The target is a DUF6504 domain-containing protein from an Anaerolineae bacterium.

Target sequence: MTDIEYFNDPIALMVTINAMGEVSPRQFDWRDQQYTIVSVGRQWQTEDGRHVLVEIPNGDRFELHLDRADLRWRIIKAWRTLAAV

Starting antibody Fv, numbered sequentially along each chain: VH: EVQLVESGGALVQPGRSLRLSCAASGFTFSTYDMHWVRQAPGKGLEWVSGIYPSGITTGYADSVKGRFTISRDNAKNSLYLQVNSLRAEDTALYYCVKDDLLLDDSGYPYETLDYWGQGTLVTVSS VL: DIVMTQFPLSLPVTPGEPASISCRSSQSLVYKGSYSALDWYLQKPGQSPQLLIYLYSNRASGVPDRFSGSGSGTDFTLKISRVEAEDVGVYYCMQSGSGYTFGQGTRLEIK

Structure prediction before any mutation:
């Protein structure tokens, strides 16, 4: 990981939910920009809610968090592990 | 019970090409970053290439850029490394490596190279 | 590129005695004030590398507490409080802050 930036920013998140109730993030709006998600990575639970890793086309990665307390999605981390191609 | 099984290593002449493969099982392959790391005989470890779950974003060590191409097929749980224009210095055991998400004492998530296959040997000799 | 340098390259030890391995990076590994993206691996004879320590000081699952990691900035240390025969092998540090770069390895051997 080269640099991790930390946030607590609410986002508008577009998801698809299948018949089994599984949530797949597809797109989010953050700081007046729209981001398309090209893959959904690992997900895990903490006491505070659900965490999901996502990838966008330029190779940036985000950790999204669904807060159990208010049921809102937020970006909490952004980083890049691999060099851009 | 994670398993990573590499294949495709061979003895080849300089300038030739090989395709290395890694068959993965025991985890949800499509959600993990995957990597190749190599070890020349009697030498240390060198990261070679990595690829994100989508297969879109890739990274390469400077020593292999333009010659090697990493790819993945999530439907087949397989990782690949196309190794072209091989040189003597590419002689090594090539490991398929899975990253993992680990937590520190405070619950901070960290990604690192956690699980390594047995390797496949590429020998480049005149 | 970040260069990782290990000391010593060869470390003969008597079983039951402590061991210390140093790793130095050419650039600071600290970002956002507190994290160092520095991991330690052990490659036992005839085996693939295994993760021992991540984030410079956290033991991976199943790693005995006689292993500890410390350091900050550019200087990091792996310590074994009492070496056992099963600890023989080559120890590598790795940085993941900017790409992935390994140290050249430290071979730990029983005297």

Nothing here is measured: every structure and every effect on binding is a model's prediction.

## Candidate 1

The replacements are heavy-chain P109A (CDR-H3) and light-chain Y31I (CDR-L1) and S98R (CDR-L3). Pro109 rests on the target's Trp44, Tyr31 on its Ile4, and Ser98 grazes its Met1 and Thr2. Is this an improvement or a regression in binding over the starting design?

Prediction: An improvement, making it the incumbent. On the target, Ala109 keeps Trp44 and adds a backbone hydrogen bond to Lys77, Ile31 covers Thr2 and Ile4, and Arg98 forms a salt bridge with Asp3. A freer backbone, broader packing and charge pairing could each contribute.

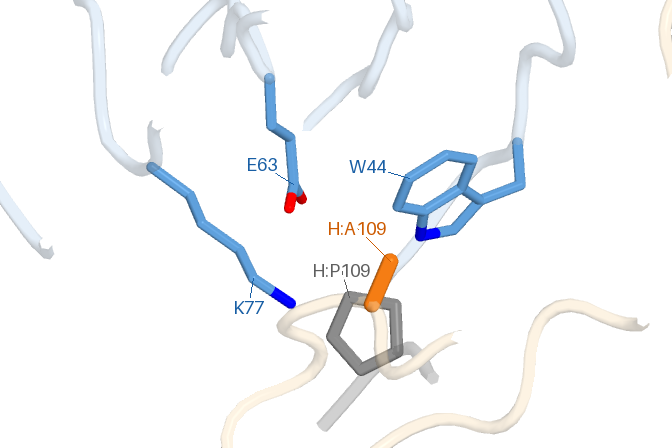
Heavy-chain P109A, with the old side chain gray, the new one orange and the target's Trp44, Glu63 and Lys77 blue. Only one of the repeated predictions is pictured each time, with dashes for its possible hydrogen bonds; a bond that most other predictions lack is treated as absent in the text.

## Candidate 2

Heavy-chain Y32V (CDR-H1) and D99E join light-chain I31Y. Tyr32 packs against the target's Arg42, Asp99 forms a salt bridge with it, and Ile31 touches the target's Thr2 and Ile4. Would you expect this candidate to improve on the incumbent?

Prediction: No, a step backward. Val32 and Glu99 make no lasting contact, and heavy-chain Glu111 also loses Arg42. Heavy-chain Asp100 picks up that arginine and Tyr31 hydrogen-bonds to the target's Tyr6 and Lys77, but these gains apparently cannot offset the disruption.

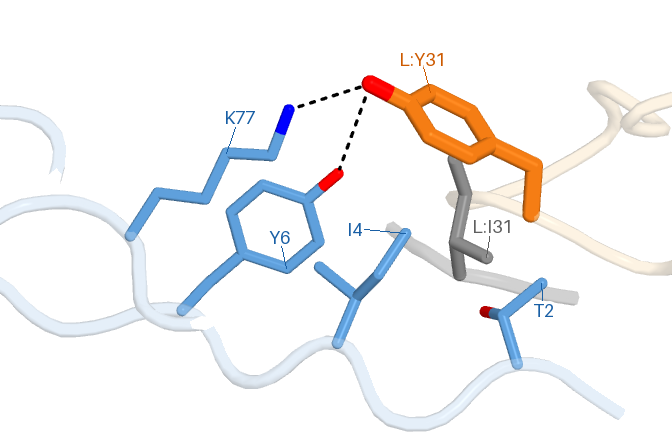
Light-chain I31Y beside the target's Thr2, Ile4, Tyr6 and Lys77.

## Candidate 3

Heavy-chain Ser54, in CDR-H2, hydrogen-bonds to the target's Glu55 through both backbone and side chain. Does S54N leave binding unchanged?

Prediction: No, binding drops sharply. The model cannot place this candidate reliably, so its contacts are unknown. Asparagine may be too large for a spot that suits a small hydroxyl.

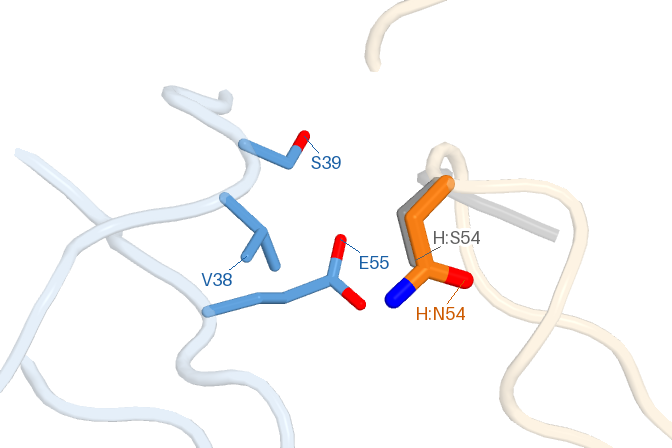
Heavy-chain S54N, laid onto the earlier design's pose, near the target's Val38, Ser39 and Glu55.

## Candidate 4

Heavy-chain D100E and Y108D both lie in CDR-H3. Asp100 only brushes the target's Arg42, while Tyr108 lies against its Tyr6 and Ile76. For binding, is the pair an improvement or a regression?

Prediction: An improvement, and both replacements carry forward. Glu100 stays peripheral and Asp108 has no stable partner, although heavy-chain Asp33 gains a salt bridge to Arg42. The new side chains' own contacts do not explain the gain.

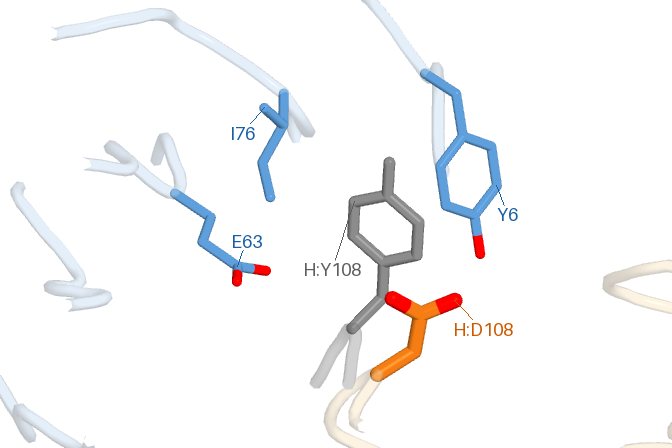
Heavy-chain Y108D near the target's Tyr6, Glu63 and Ile76.

## Candidate 5

The heavy chain takes Y32R, D33N and L101F. Tyr32 leans on the target's Arg42, Asp33 pairs with its Arg42 and Arg61, and Leu101 packs against its Arg42 and Trp44. Is this candidate predicted to outdo the incumbent?

Prediction: No, a large step backward. Arg32 brings positive charge close to Arg42, Asn33 scarcely reaches Arg61, and Phe101 meets the target's Leu53, Arg61 and Trp79. The pose moves, and heavy-chain Asp99 and Glu111 lose Arg42. Adding a base and removing an acid probably suits this arginine-rich patch poorly, though the bulkier Phe101 may share the blame.

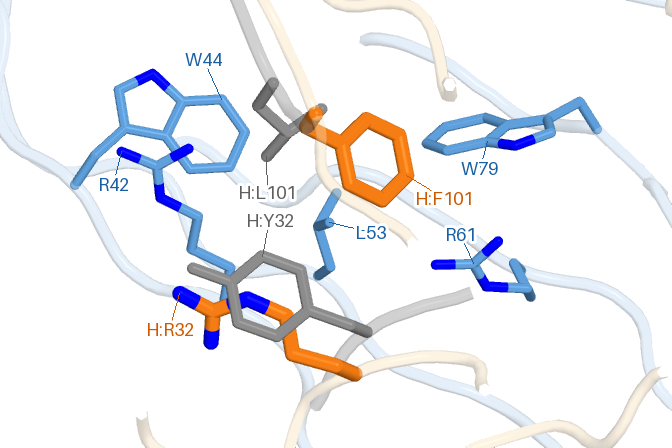
Heavy-chain L101F and Y32R among the target's Arg42, Trp44, Leu53, Arg61 and Trp79.

## Candidate 6

Light-chain Gly97, in CDR-L3, skims the target's first three residues. Does G97N leave binding unchanged?

Prediction: Yes, essentially unchanged, and the incumbent stays. Asn97 finds no steady partner, so its amide seems to add nothing.

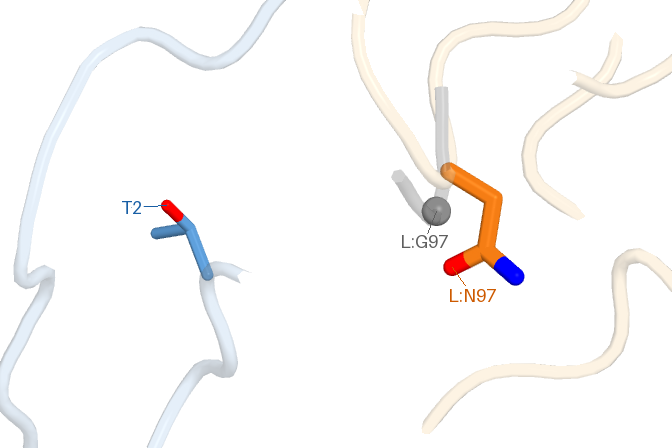
Light-chain G97N near the target's Thr2.

## Candidate 7

Heavy-chain Gly50, in CDR-H2, makes only glancing contact with the target's Leu82. Is G50T an improvement or a regression in binding?

Prediction: Neither; it performs on par and is not kept. Thr50 makes no lasting contact, the pose shifts, and heavy-chain Ala109 loses its hydrogen bond to the target's Lys77. That bond may therefore be dispensable.

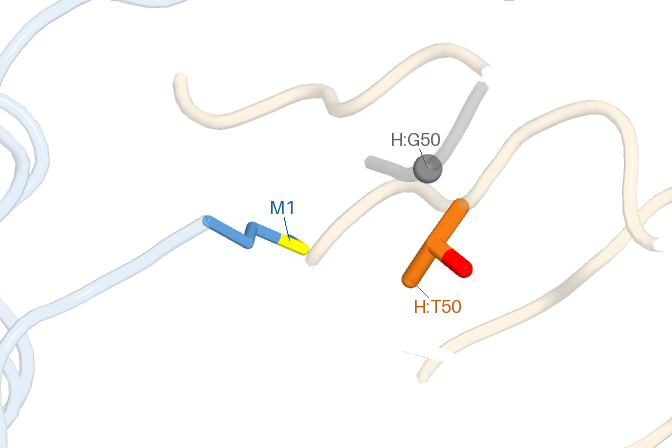
Heavy-chain G50T with the target's Met1.

## Candidate 8

Heavy-chain Y32E and L101Q replace two residues that press on the target's Arg42, with Leu101 also touching its Trp44. Would you expect an improvement on the incumbent?

Prediction: No, a step backward. Glu32 forms a salt bridge with Arg42, and Gln101 keeps both of leucine's partners. However, heavy-chain Asp33 loses Arg42, heavy-chain Lys98 comes close to it, and CDR-H2 loses hydrogen bonds to the target's Glu55 and Gly59. An extra acid evidently guarantees nothing, and glutamine may suit the tryptophan face less well than leucine.

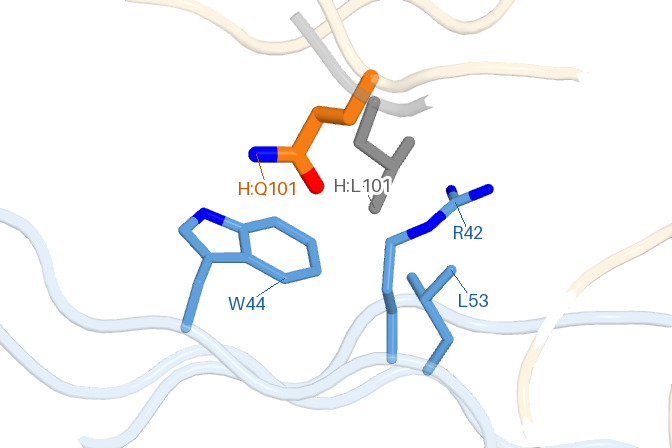
Heavy-chain L101Q beside the target's Arg42, Trp44 and Leu53.

## Candidate 9

Heavy-chain Thr58, in CDR-H2, lies just within reach of the target's Leu82. Does T58M leave binding unchanged?

Prediction: Yes, about the same, so Thr58 remains. Met58 only grazes the target's Leu82 and Ala83, probably too lightly to matter. Heavy-chain Asp33 loses its bridge to the target's Arg42 at no evident cost.

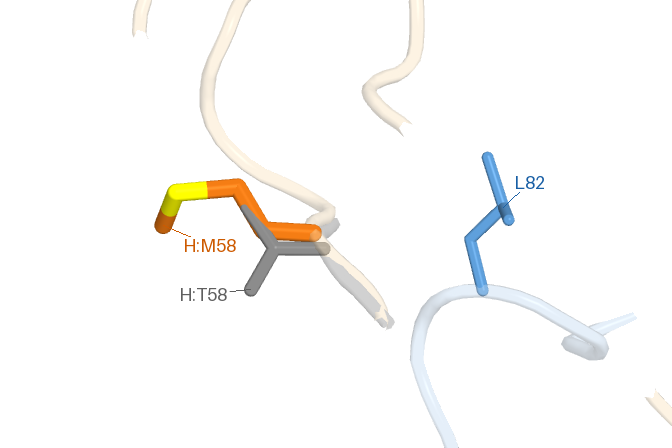
Heavy-chain T58M near the target's Leu82.

## Candidate 10

In the incumbent, light-chain Arg98 now only brushes the target's Met1 and Asp3. Is R98Y an improvement or a regression in binding?

Prediction: Neither; it is on par, and Arg98 stays. Tyr98 packs against the target's Met1 and Thr2 and hydrogen-bonds to their backbone. Contacts with a potentially mobile chain end may be worth little.

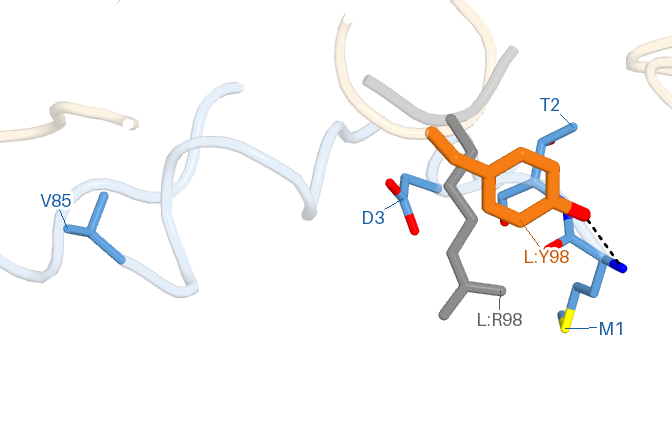
Light-chain R98Y with the target's Met1, Thr2, Asp3 and Val85.

## Candidate 11

Heavy-chain Y52R (CDR-H2) accompanies light-chain R98G. Tyr52 nestles against the target's Glu55, Arg61 and Leu82, while Arg98 skims its N-terminus. Is the pair predicted to improve on the incumbent?

Prediction: No, a step backward. Arg52 keeps Glu55 and hydrogen-bonds to the target's Gly59 backbone, but gives up Leu82 and sits near the like-charged Arg61. Gly98 has no steady contact. Repulsion and lost aromatic packing are plausible causes, although the replacements are not separated.

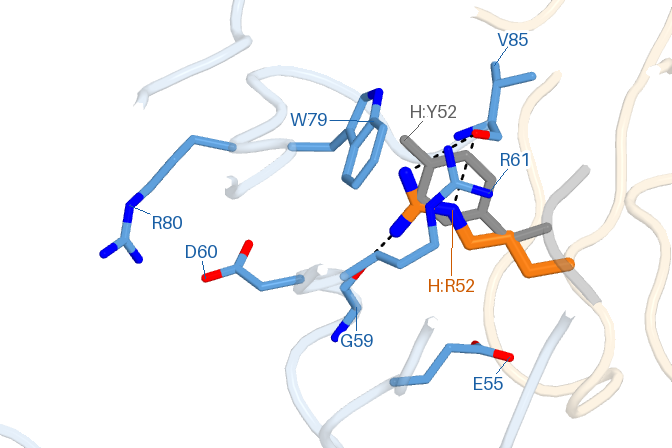
Heavy-chain Y52R near the target's Glu55, Gly59, Arg61 and Trp79.

## Candidate 12

Heavy-chain Pro53, in CDR-H2, lightly touches the target's Ser39, Glu55 and Arg61. Does P53K leave binding unchanged?

Prediction: No, binding falls steeply. On the target, Lys53 hydrogen-bonds to Ser39 and the Val40 backbone and packs against Gly41. Meanwhile heavy-chain Thr31 loses Gly41, and heavy-chain Ser54 loses its backbone bond to Glu55. Proline probably holds the loop in shape, and lysine adds positive charge to an already basic area.

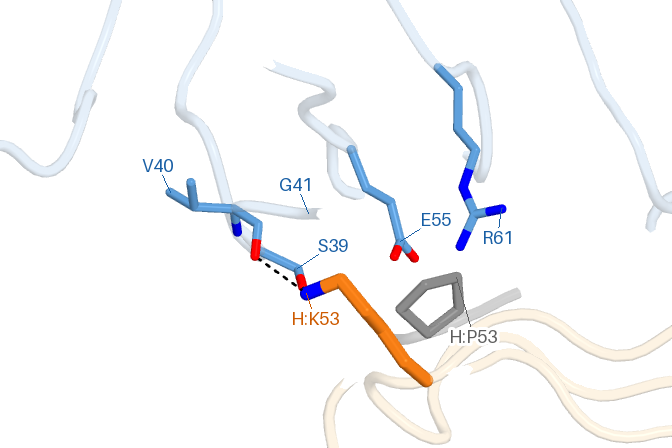
Heavy-chain P53K beside the target's Ser39, Val40, Gly41, Glu55 and Arg61.

## Candidate 13

Heavy-chain E100D restores the starting residue where Glu100 grazes the target's Arg42. Is it an improvement or a regression in binding?

Prediction: Neither; it performs on par, and Glu100 is retained. Asp100 is just as peripheral. Since either acid serves, candidate 4's gain most likely comes from Y108D.

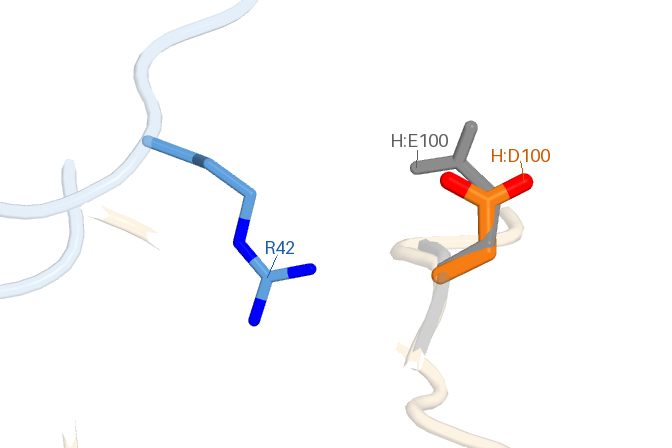
Heavy-chain E100D near the target's Arg42.

## Candidate 14

Light-chain G97L puts a branched, nonpolar side chain where glycine skims the target's Met1, Thr2 and Asp3. Would you expect it to improve on the incumbent?

Prediction: Yes, an improvement, and it becomes the incumbent. Leu97 only brushes the target's Asp3 and Thr81, but heavy-chain Asp108 now packs against and hydrogen-bonds to the target's Tyr6. Because asparagine brings no gain here, leucine's shape or nonpolar character may help seat the loops indirectly.

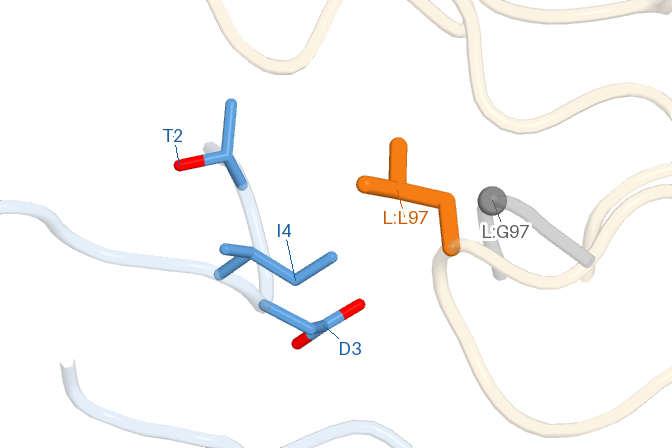
Light-chain G97L near the target's Thr2, Asp3 and Ile4.

## Candidate 15

Heavy-chain E100V and L101S come with light-chain G99D (CDR-L3). Glu100 grazes the target's Arg42, Leu101 packs against its Arg42, Trp44 and Trp79, and Gly99 shares a backbone hydrogen bond with its Thr81. Do these replacements leave binding unchanged?

Prediction: No, binding goes down substantially. Val100 remains marginal, Ser101 hydrogen-bonds to Arg42 but leaves both tryptophans, and light-chain Asp99 loses Thr81. Lost hydrophobic packing and the broken backbone bond are both likely contributors.

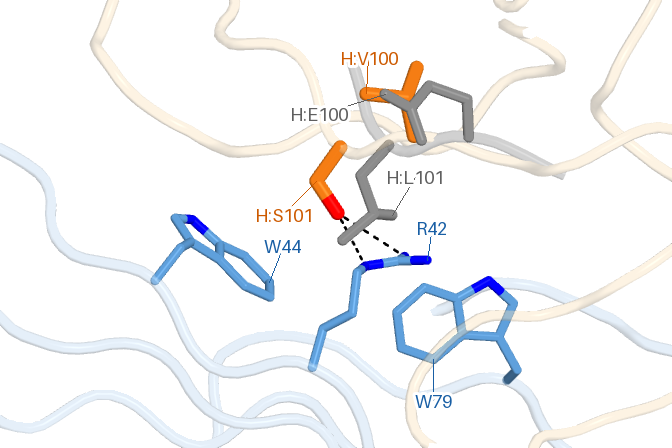
Heavy-chain L101S and E100V beside the target's Arg42, Trp44 and Trp79.

## The resulting design

Candidate 14 is the best overall, with a confidently modelled interface and far better predicted binding than the start. It carries heavy-chain D100E, Y108D and P109A and light-chain Y31I, G97L and S98R.

Its sequence: VH: EVQLVESGGALVQPGRSLRLSCAASGFTFSTYDMHWVRQAPGKGLEWVSGIYPSGITTGYADSVKGRFTISRDNAKNSLYLQVNSLRAEDTALYYCVKDELLLDDSGDAYETLDYWGQGTLVTVSS VL: DIVMTQFPLSLPVTPGEPASISCRSSQSLVIKGSYSALDWYLQKPGQSPQLLIYLYSNRASGVPDRFSGSGSGTDFTLKISRVEAEDVGVYYCMQSLRGYTFGQGTRLEIK

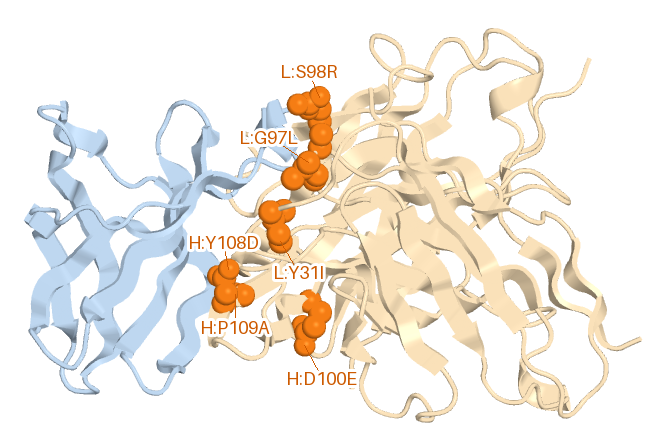
The whole final complex, with the target pale blue, the binder pale orange and side chains that differ from the start as orange spheres.

## What this target wants

The predictions favor acids around the target's Arg42 and Arg61, supplied by heavy-chain Asp33, Asp99 and Glu111, with heavy-chain Tyr32 packed alongside. They favor heavy-chain Leu101 and Ala109 against the target's Trp44 and Trp79. Heavy-chain position 108 appears to prefer aspartate, which finally meets the target's Tyr6 and Lys77 despite lying near its Glu63.

Around the target's Glu55, the favored heavy-chain arrangement is aromatic Tyr52, rigid Pro53 and small, hydrogen-bonding Ser54. In the light chain, leucine is favored at 97, Ile31 covers the target's Ile4, and Gly99 bonds to its Thr81 backbone. Heavy-chain positions 50 and 58 and light-chain 98 tolerate the single replacements tried.

The predictions argue against replacing heavy-chain Pro53 or Ser54 with longer side chains and against adding positive charge near the target's arginines. Every candidate that changes heavy-chain Tyr32 or Leu101 also fares worse, though always alongside other replacements. Overall, they favor preserving this core over adding contacts that disturb it.